The target is a Transfer Agent protein from Rhizobiaceae, possibly a single domain of it. The site is a largely helical surface where hydrophobic side chains lie among polar and charged ones, and the binder is a helical miniprotein of 93 residues.

Target sequence: MANSNRGSVSLKAGDKEYTLSFSVNALCELEDAFGMPIQKIGSIFNDAENITVKDVRKLICAALHDHHPEVEINEAGKIATDAGLPSCMEKIGKAFQLAFPEARGNANPRIARSSAR

Starting binder: SAEEELNELEEKTFKEAEEFKEKIKNSKPDNDEILKKAKEFAKEKNKKFEEFEEKNKDDLDEEQENRIEFLKILISFYVLAIVFEVKEKKEKQ

Here is the predicted structure of the unmutated complex.
């Protein structure tokens, strides 16, 4: 099964299986959820003294909405916990990596805003 | 070229992240120590990307600057995945 949905990753949580991806809409949702450009979101994770489940919840929620638009933030948190936080972060990272290089090399809204500064 | 040097820095950084994972697994630190070491590792690697960006500021184009910010986010996610994996294994023993 060679990536029939380019840019998506499967996450198993209990008996259920979810599809994660970071489309342009998902990246915009991240910026809205954190109230900042995606470049600054990375800085939160680099310099934070505490690793918080609330931040992971925002990441997983945005990654879920491309294929599971009905999932709300509290349910996303439960999904992350059921899948296990290590697995969740690994899959989020993979989905983010898959989303970045092709359609968004130059046109990523976050990248464009960062360069304008 | 700056592009080739950035490719090398990326490869080295993720290779060292894998080595960090093995150190953490072998050292069996407590939760606070794991978080401290992970924070230090992520900060060090992001500093390397920032130093690269400063050294090459006149040679980097917009795409390369954006790629540097992207890589800083990826290394942070990778380190967090390692920390959570190690913490789960210790809690199950």
């Amino acid at each position: 099964m060679a990536n029939s949905n380019r840019g998506s990753v499967s996450l198993k949580a209990g008996d259920k299986e979810y599809t994660l991806s970071f489309s342009v809409n998902a990246l915009c949702e991240l910026e809205d959820a954190f109230g900042m450009p995606i470049q600054k979101i990375g800085s939160i994770f680099n310099d934070a003294e505490n690793i918080t489940v609330k931040d992971v919840r925002k990441l997983i929620c945005a990654a879920l909405h491309d294929h599971h638009p009905e999932v709300e933030i509290n349910e996303a948190g439960k999904i992350a916990t059921d899948a296990g936080l290590p697995s969740c972060m690994e899959k989020i990272g993979k989905a983010f990596q898959l989303a970045f290089p092709e359609a968004r090399g130059n046109a990523n809204p976050r990248i464009a805003r960062s360069s304008a500064r | 070229s700056a592009e080739e040097e950035l490719n090398e820095l990326e490869e080295k950084t993720f290779k060292e992240a894998e080595e960090f994972k093995e150190k953490i697994k072998n050292s069996k630190p407590d939760n606070d120590e794991i978080l401290k070491k992970a924070k230090e590792f992520a900060k060090e690697k992001n500093k390397k990307f920032e130093e690269f960006e400063e050294k090459n500021k006149d040679d980097l184009d917009e795409e390369q600057e954006n790629r540097i910010e992207f890589l800083k986010i990826l290394i942070s996610f990778y380190v967090l995945a390692i920390v959570f994996e190690v913490k789960e294994k210790k809690e199950k023993q």

Every structure and every verdict on binding here comes from prediction, not measurement. Each variant is built on the baseline, the best design so far, and compared with it. All substitutions are in the binder.

## Lysines 39 and 72

What happens when K39V and K72H replace two lysines? The variant ranks lower, and the model cannot place it reliably. K39, on the binder's second helix, forms a salt bridge with target E49, while K72, on the third, only grazes target N46. Valine cannot pair with a charge, which may matter, though the two substitutions cannot be separated.

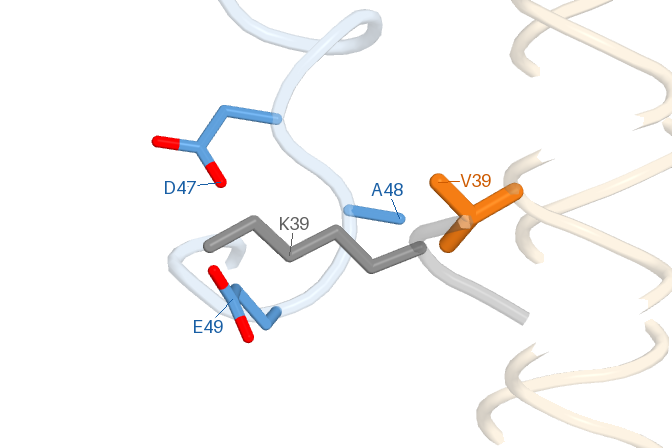
K39V near target D47, A48 and E49, with the old side chain gray, the new one orange and target residues blue. In every panel, a dashed line is a polar contact in that particular model; a bond that most other predictions lack is treated as absent in the text.

## Glutamate 85

How does E85A, on the third helix, fare? The modelled interaction gets stronger, and this becomes the baseline. Both side chains touch target P86, but a small nonpolar one plausibly suits the proline ring better. The binder also shifts: its first helix brings E10 against target F100 and F14 against Q97 and F100, while binder K39 and N46 lose some packing.

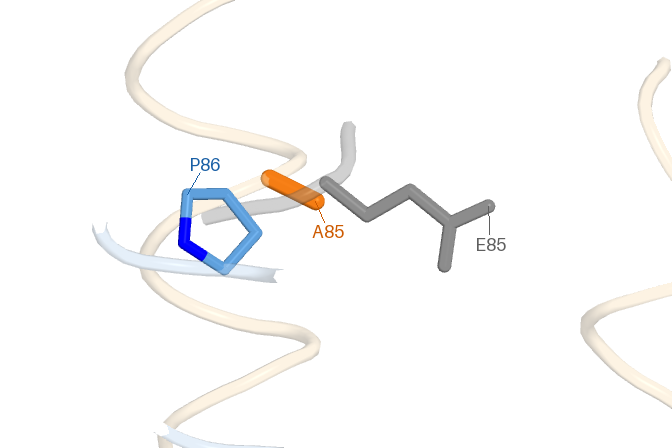
E85A beside target P86.

## Positions 73 and 77

Does the third helix accept I73V with F77M? The variant scores far below the baseline, with no dependable bound arrangement. I73 covers target I38, G42 and F96, and F77 sits among target F45, L59, M89, I92, G93 and F96. A shorter branch and a flexible chain in place of a ring probably fill this hydrophobic surface less well.

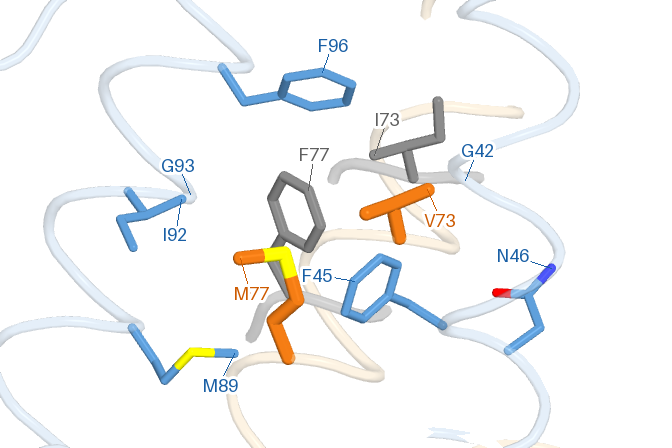
F77M and I73V among target G42, F45, M89, I92, G93 and F96.

## Positions 70 and 73

What about F70K together with I73M? The modelled interaction gets weaker. F70 lies against target F96 and F100, whereas lysine reaches only F100. Methionine keeps target I38 and F96 but loses G42, and binder Y78 gives up a hydrogen bond to target Q97. Either substitution could be behind the looser fit.

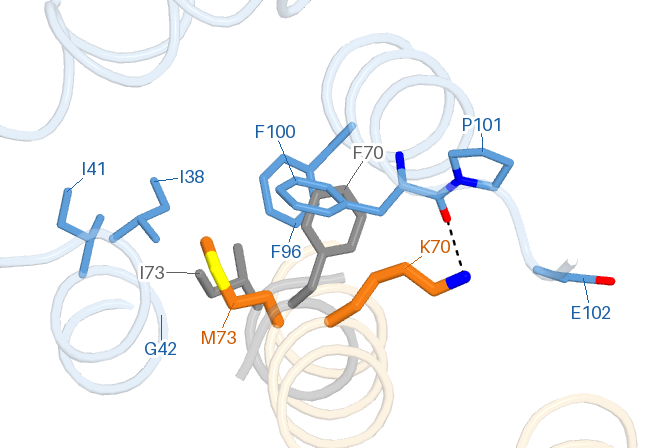
F70K and I73M near target I38, G42, F96 and F100.

## Positions 63 and 70

What do E63Q and F70W do? By the model, the binder becomes far less likely to bind, and its placement is uncertain. E63 only brushes target R104 and I111. Tryptophan may be too bulky for the space beside target F96 and F100, although the lost charge at 63 could also count.

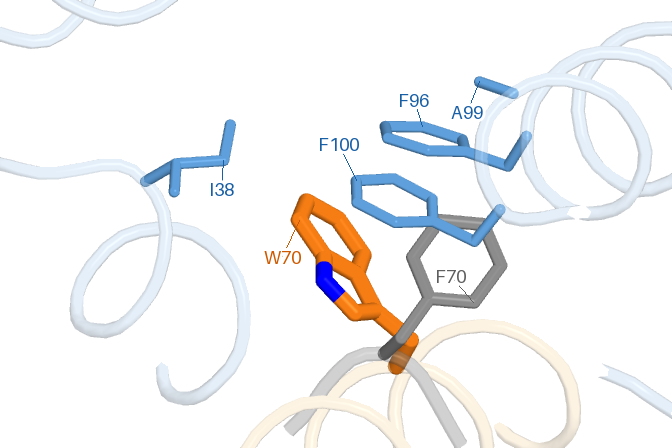
F70W near target I38, F96, A99 and F100.

## Positions 18 and 67

How do E18L and R67K compare with the baseline? They rank lower. E18, on the first helix, forms a salt bridge with target K94, and leucine makes no lasting contact in its place. R67 lies against target F100 and the like-charged R104, while lysine touches E102 instead. Binder E10 and F14 also leave target F100, so the loss may have several sources.

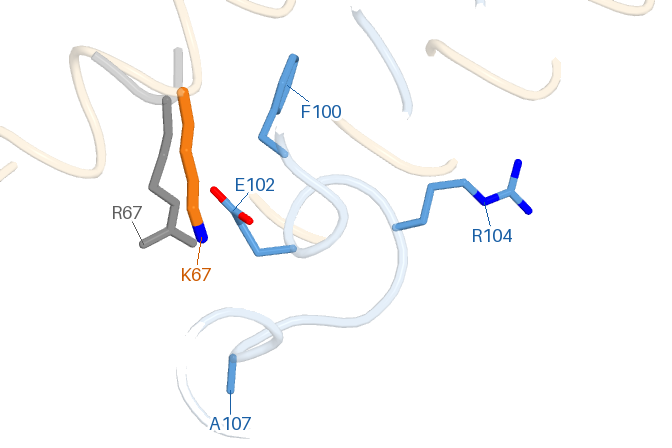
R67K near target F100, E102, R104 and A107.

## Positions 70, 77 and 88

Can the third helix take F70I, F77Y and E88Q at once? The variant scores far below the baseline and finds no convincing position on the target. The original residues meet target F96 and F100, the hydrophobic pocket around M89, and P86, respectively. Burying tyrosine's hydroxyl in that pocket could be costly, but the other substitutions may share the blame.

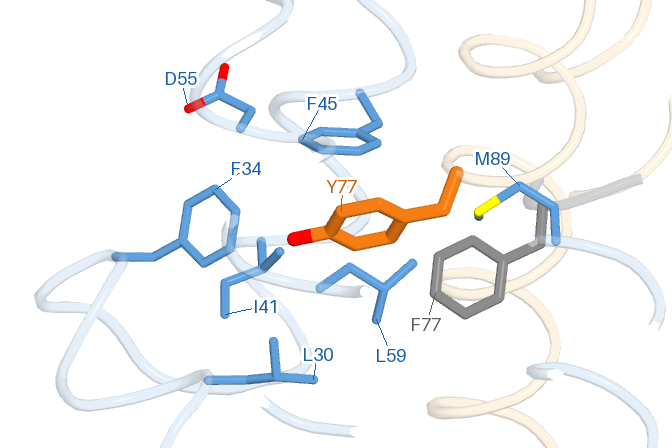
F77Y among target L30, F34, I41, F45, L59 and M89.

## Positions 46 and 76

What follows from N46H and S76Y? The modelled interaction gets much weaker, leaving the binder's placement unresolved. Binder N46 is at the fringe of target N46, while S76 rests on target F45 and hydrogen-bonds to N46. The helix runs close to the target here, so a tyrosine ring may simply lack room.

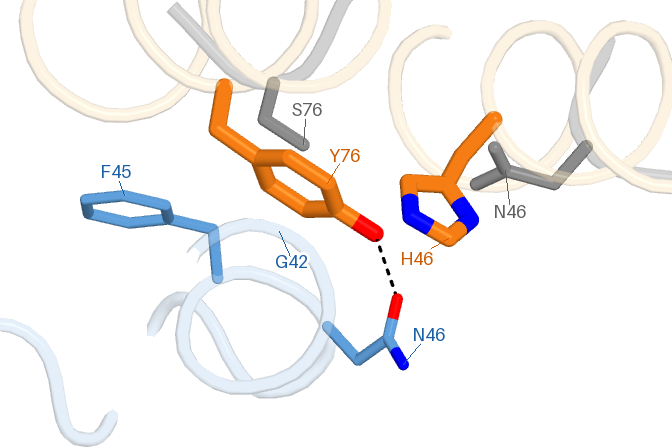
S76Y and N46H facing target G42, F45 and N46.

## Arginine 67

What does R67A do on its own? It ranks higher and is carried forward. Alanine gives up arginine's contact with target F100 but still touches R104, now without a positive charge beside it. Binder E3 gains a salt bridge with R104, and binder F70 reaches target I38. In this arrangement, relief of charge repulsion is a reasonable explanation.

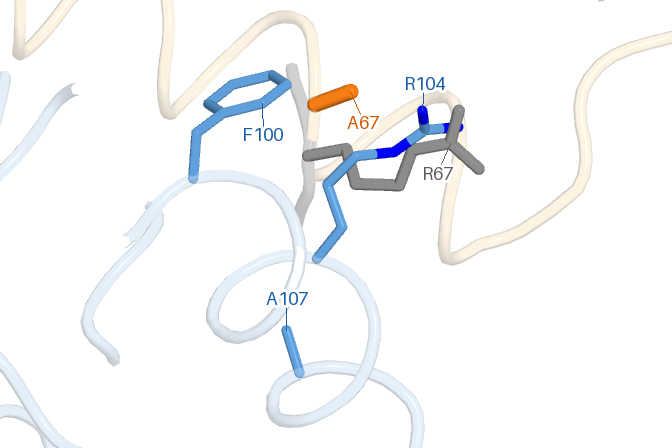
R67A near target F100, R104 and A107.

## Positions 70 and 80

How does F70K fare when paired with L80A? The variant scores far above the baseline and replaces it. Lysine keeps target F96 and F100, presumably through its hydrocarbon stem, but drops phenylalanine's contacts with I38, A103, R104 and A107. Alanine keeps target I51 and M89 while releasing F45 and A48.

Elsewhere, binder A67 leaves target R104, I73 gains target I38, and Y78 meets target K94 and hydrogen-bonds to the backbone of G93. Less bulk may let the helix seat better. F70K ranked lower alongside I73M on an earlier baseline, so its context seems to matter, and neither substitution is tested alone.

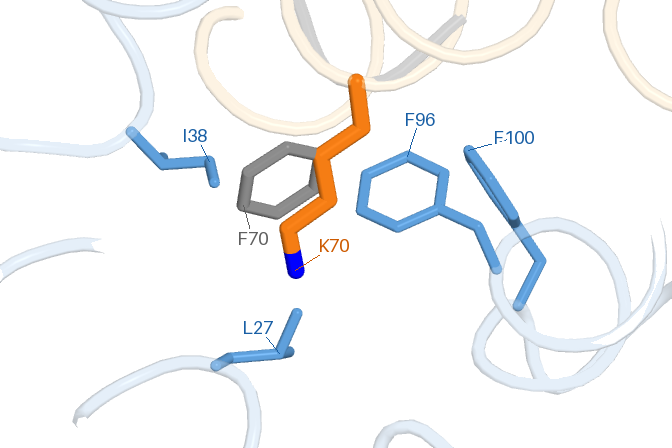
F70K near target L27, I38, F96 and F100, with the old binder laid onto the new pose.

## Asparagine 66

What is the effect of N66A? The variant ranks about level, and the baseline stays. Asparagine lies against target Q39 and hydrogen-bonds to it, while alanine only skims I38 and Q39. That bond apparently adds little, as is common where water can serve as a partner instead.

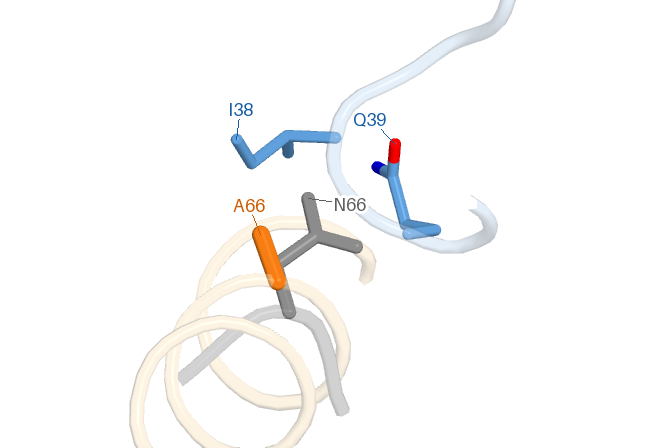
N66A near target I38 and Q39.

## Serine 76

And S76A? The modelled interaction is essentially unchanged, so serine remains. Its hydrogen bond to the backbone of target F45 disappears, but alanine still rests against that residue. Set beside the variant containing S76Y, this suggests that small size matters more here than the hydroxyl.

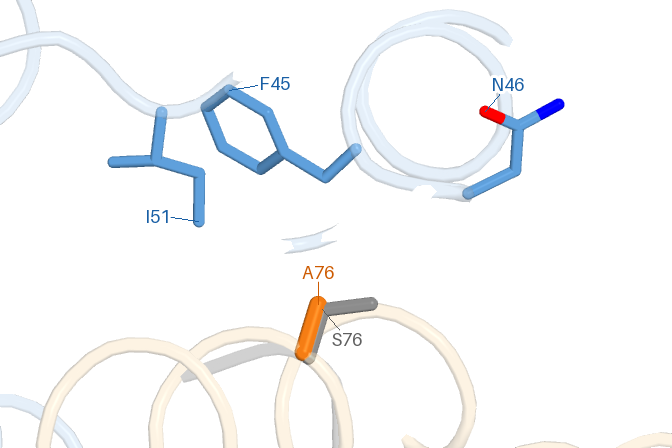
S76A near target F45, N46 and I51.

## Positions 10 and 73

Where do E10M and I73E leave the design? It ranks far lower, with no trustworthy bound structure. E10 forms a salt bridge with target R110, though it also sits near the like-charged E102. I73 covers target I38, G42 and F96, a nonpolar patch where a carboxylate would shed water with little in return. Both substitutions could hurt.

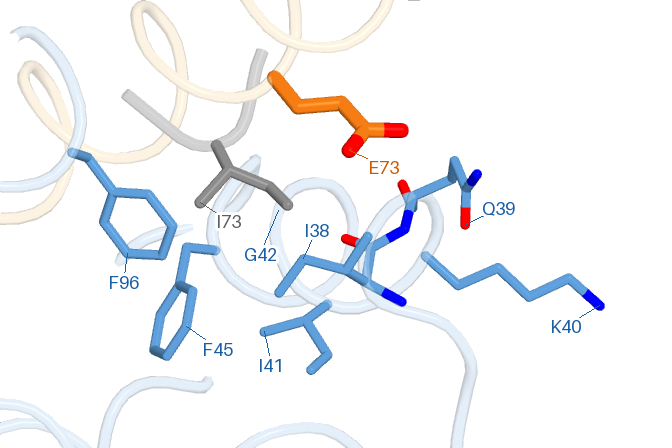
I73E near target I38, Q39, G42, F45 and F96.

## Glutamate 88

How does the binder respond to E88V? By the model, it is much less likely to bind. Valine touches target P86 just as glutamate does, and binder Y78 loses its hydrogen bond to the backbone of target G93. Valine is a poorer helix former, but the contacts alone do not explain so large a drop.

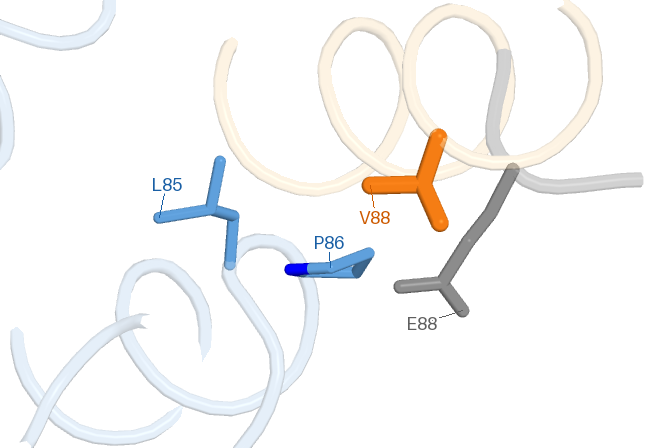
E88V beside target L85 and P86.

## Positions 67 and 89

What if A67R restores the original arginine, together with K89R? The variant scores above the baseline and takes its place. Either residue at 67 only grazes target F100, so arginine no longer crowds target R104, and neither residue at 89 holds a contact. Binder N7 now meets target E102, while binder E11 comes near that same negative charge. These contacts leave the gain unexplained.

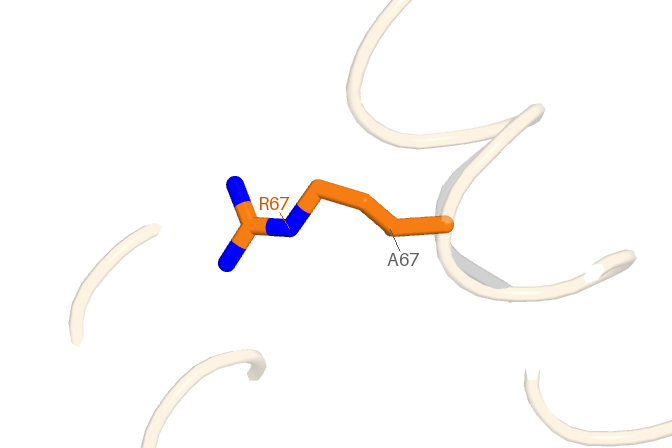
A67R, with no target residue close enough to be drawn.

## Lysine 87

What comes of K87L, late in the third helix? The modelled interaction gets far weaker, and the binder has no reliable placement. K87 makes no persistent contact with the target, so the interface offers no explanation. An effect on the binder's own structure is possible.

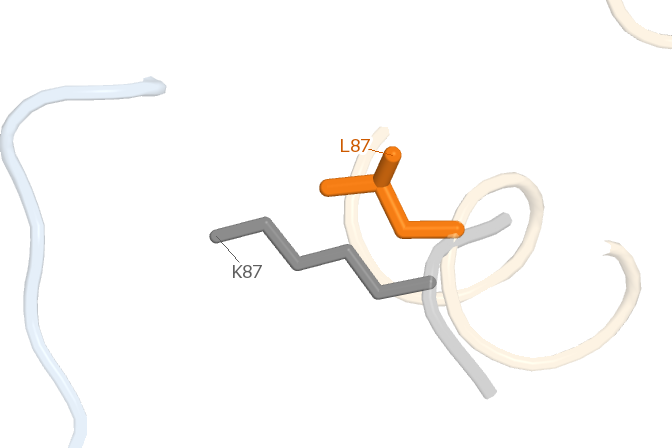
K87L, with the variant laid onto the earlier design's pose and no target residue close enough to be drawn.

## Positions 11, 42 and 76

How do E11L, A42Q and S76A work together? They rank higher, and all are kept. Leucine lies against target E102, where glutamate placed a like charge. Alanine at 42 had no steady contact, but glutamine touches target D47 and hydrogen-bonds to the backbone of F45, N46 and A48. A76 stays against F45 without serine's hydrogen bond. Since S76A alone made little difference earlier, the gain probably comes from one or both of the others.

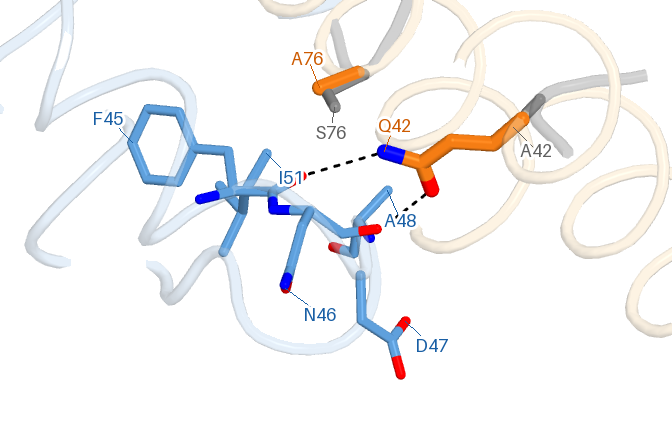
S76A and A42Q near target F45, N46, D47, A48 and I51.

## Positions 3, 4 and 61

What do E3Y and E4H, on the first helix, and D61N, in a loop, contribute? The variant scores about the same, and the baseline stands. None of these positions holds the target before or after. Binder K21 gains target E90, while Y78 loses its contacts with target G93 and K94, changes that either offset each other or matter little.

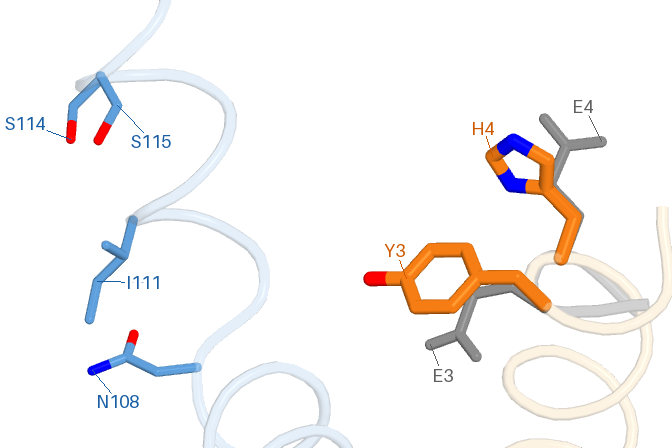
E3Y and E4H with target N108, I111, S114 and S115.

## What this target wants

The best design carries E11L, A42Q, F70K, S76A, L80A, E85A and K89R. It ranks far above the start, with a confidently predicted interface.

Final binder: SAEEELNELELKTFKEAEEFKEKIKNSKPDNDEILKKAKEFQKEKNKKFEEFEEKNKDDLDEEQENRIEKLKILIAFYVAAIVFAVKERKEKQ

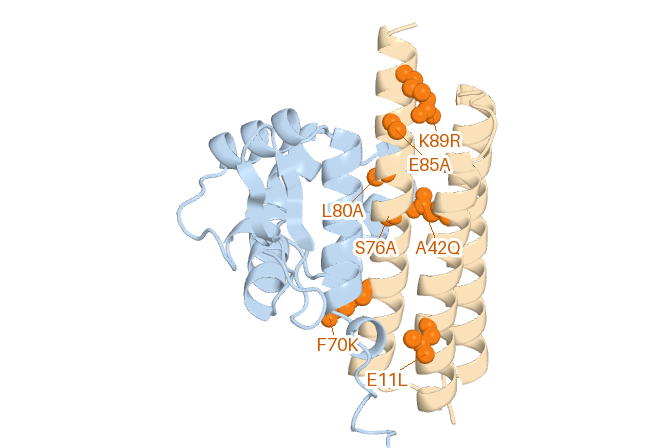
The final complex, with the target pale blue, the binder pale orange and side chains that differ from the start as orange spheres.

The predictions favor a third helix that lays hydrophobic side chains along the target's nonpolar surface. Binder F77 fills the pocket formed by target F45, L59, M89, I92, G93 and F96. Binder I73 covers I38, G42 and F96, L74 meets G93, F96 and Q97, and F84 spans I51, V56, L85, P86 and M89. Every variant altering 73 or 77 ranks lower, though always with other substitutions present.

Around these anchors, the model favors small residues at 76, 80 and 85, and accepts lysine at 70 against target F96 and F100. At the edges, the best design offers glutamine at 42 to the target backbone, uncharged leucine at 11 to E102, F14 to the region around F100, and lysine at 39 to E49.

The predictions argue against charge at 73, a hydroxyl at 77, large rings at 76, tryptophan at 70 and like charges facing each other, although most of this evidence comes from combined substitutions. They also favor keeping K87 and E88, whose importance their contacts do not reveal.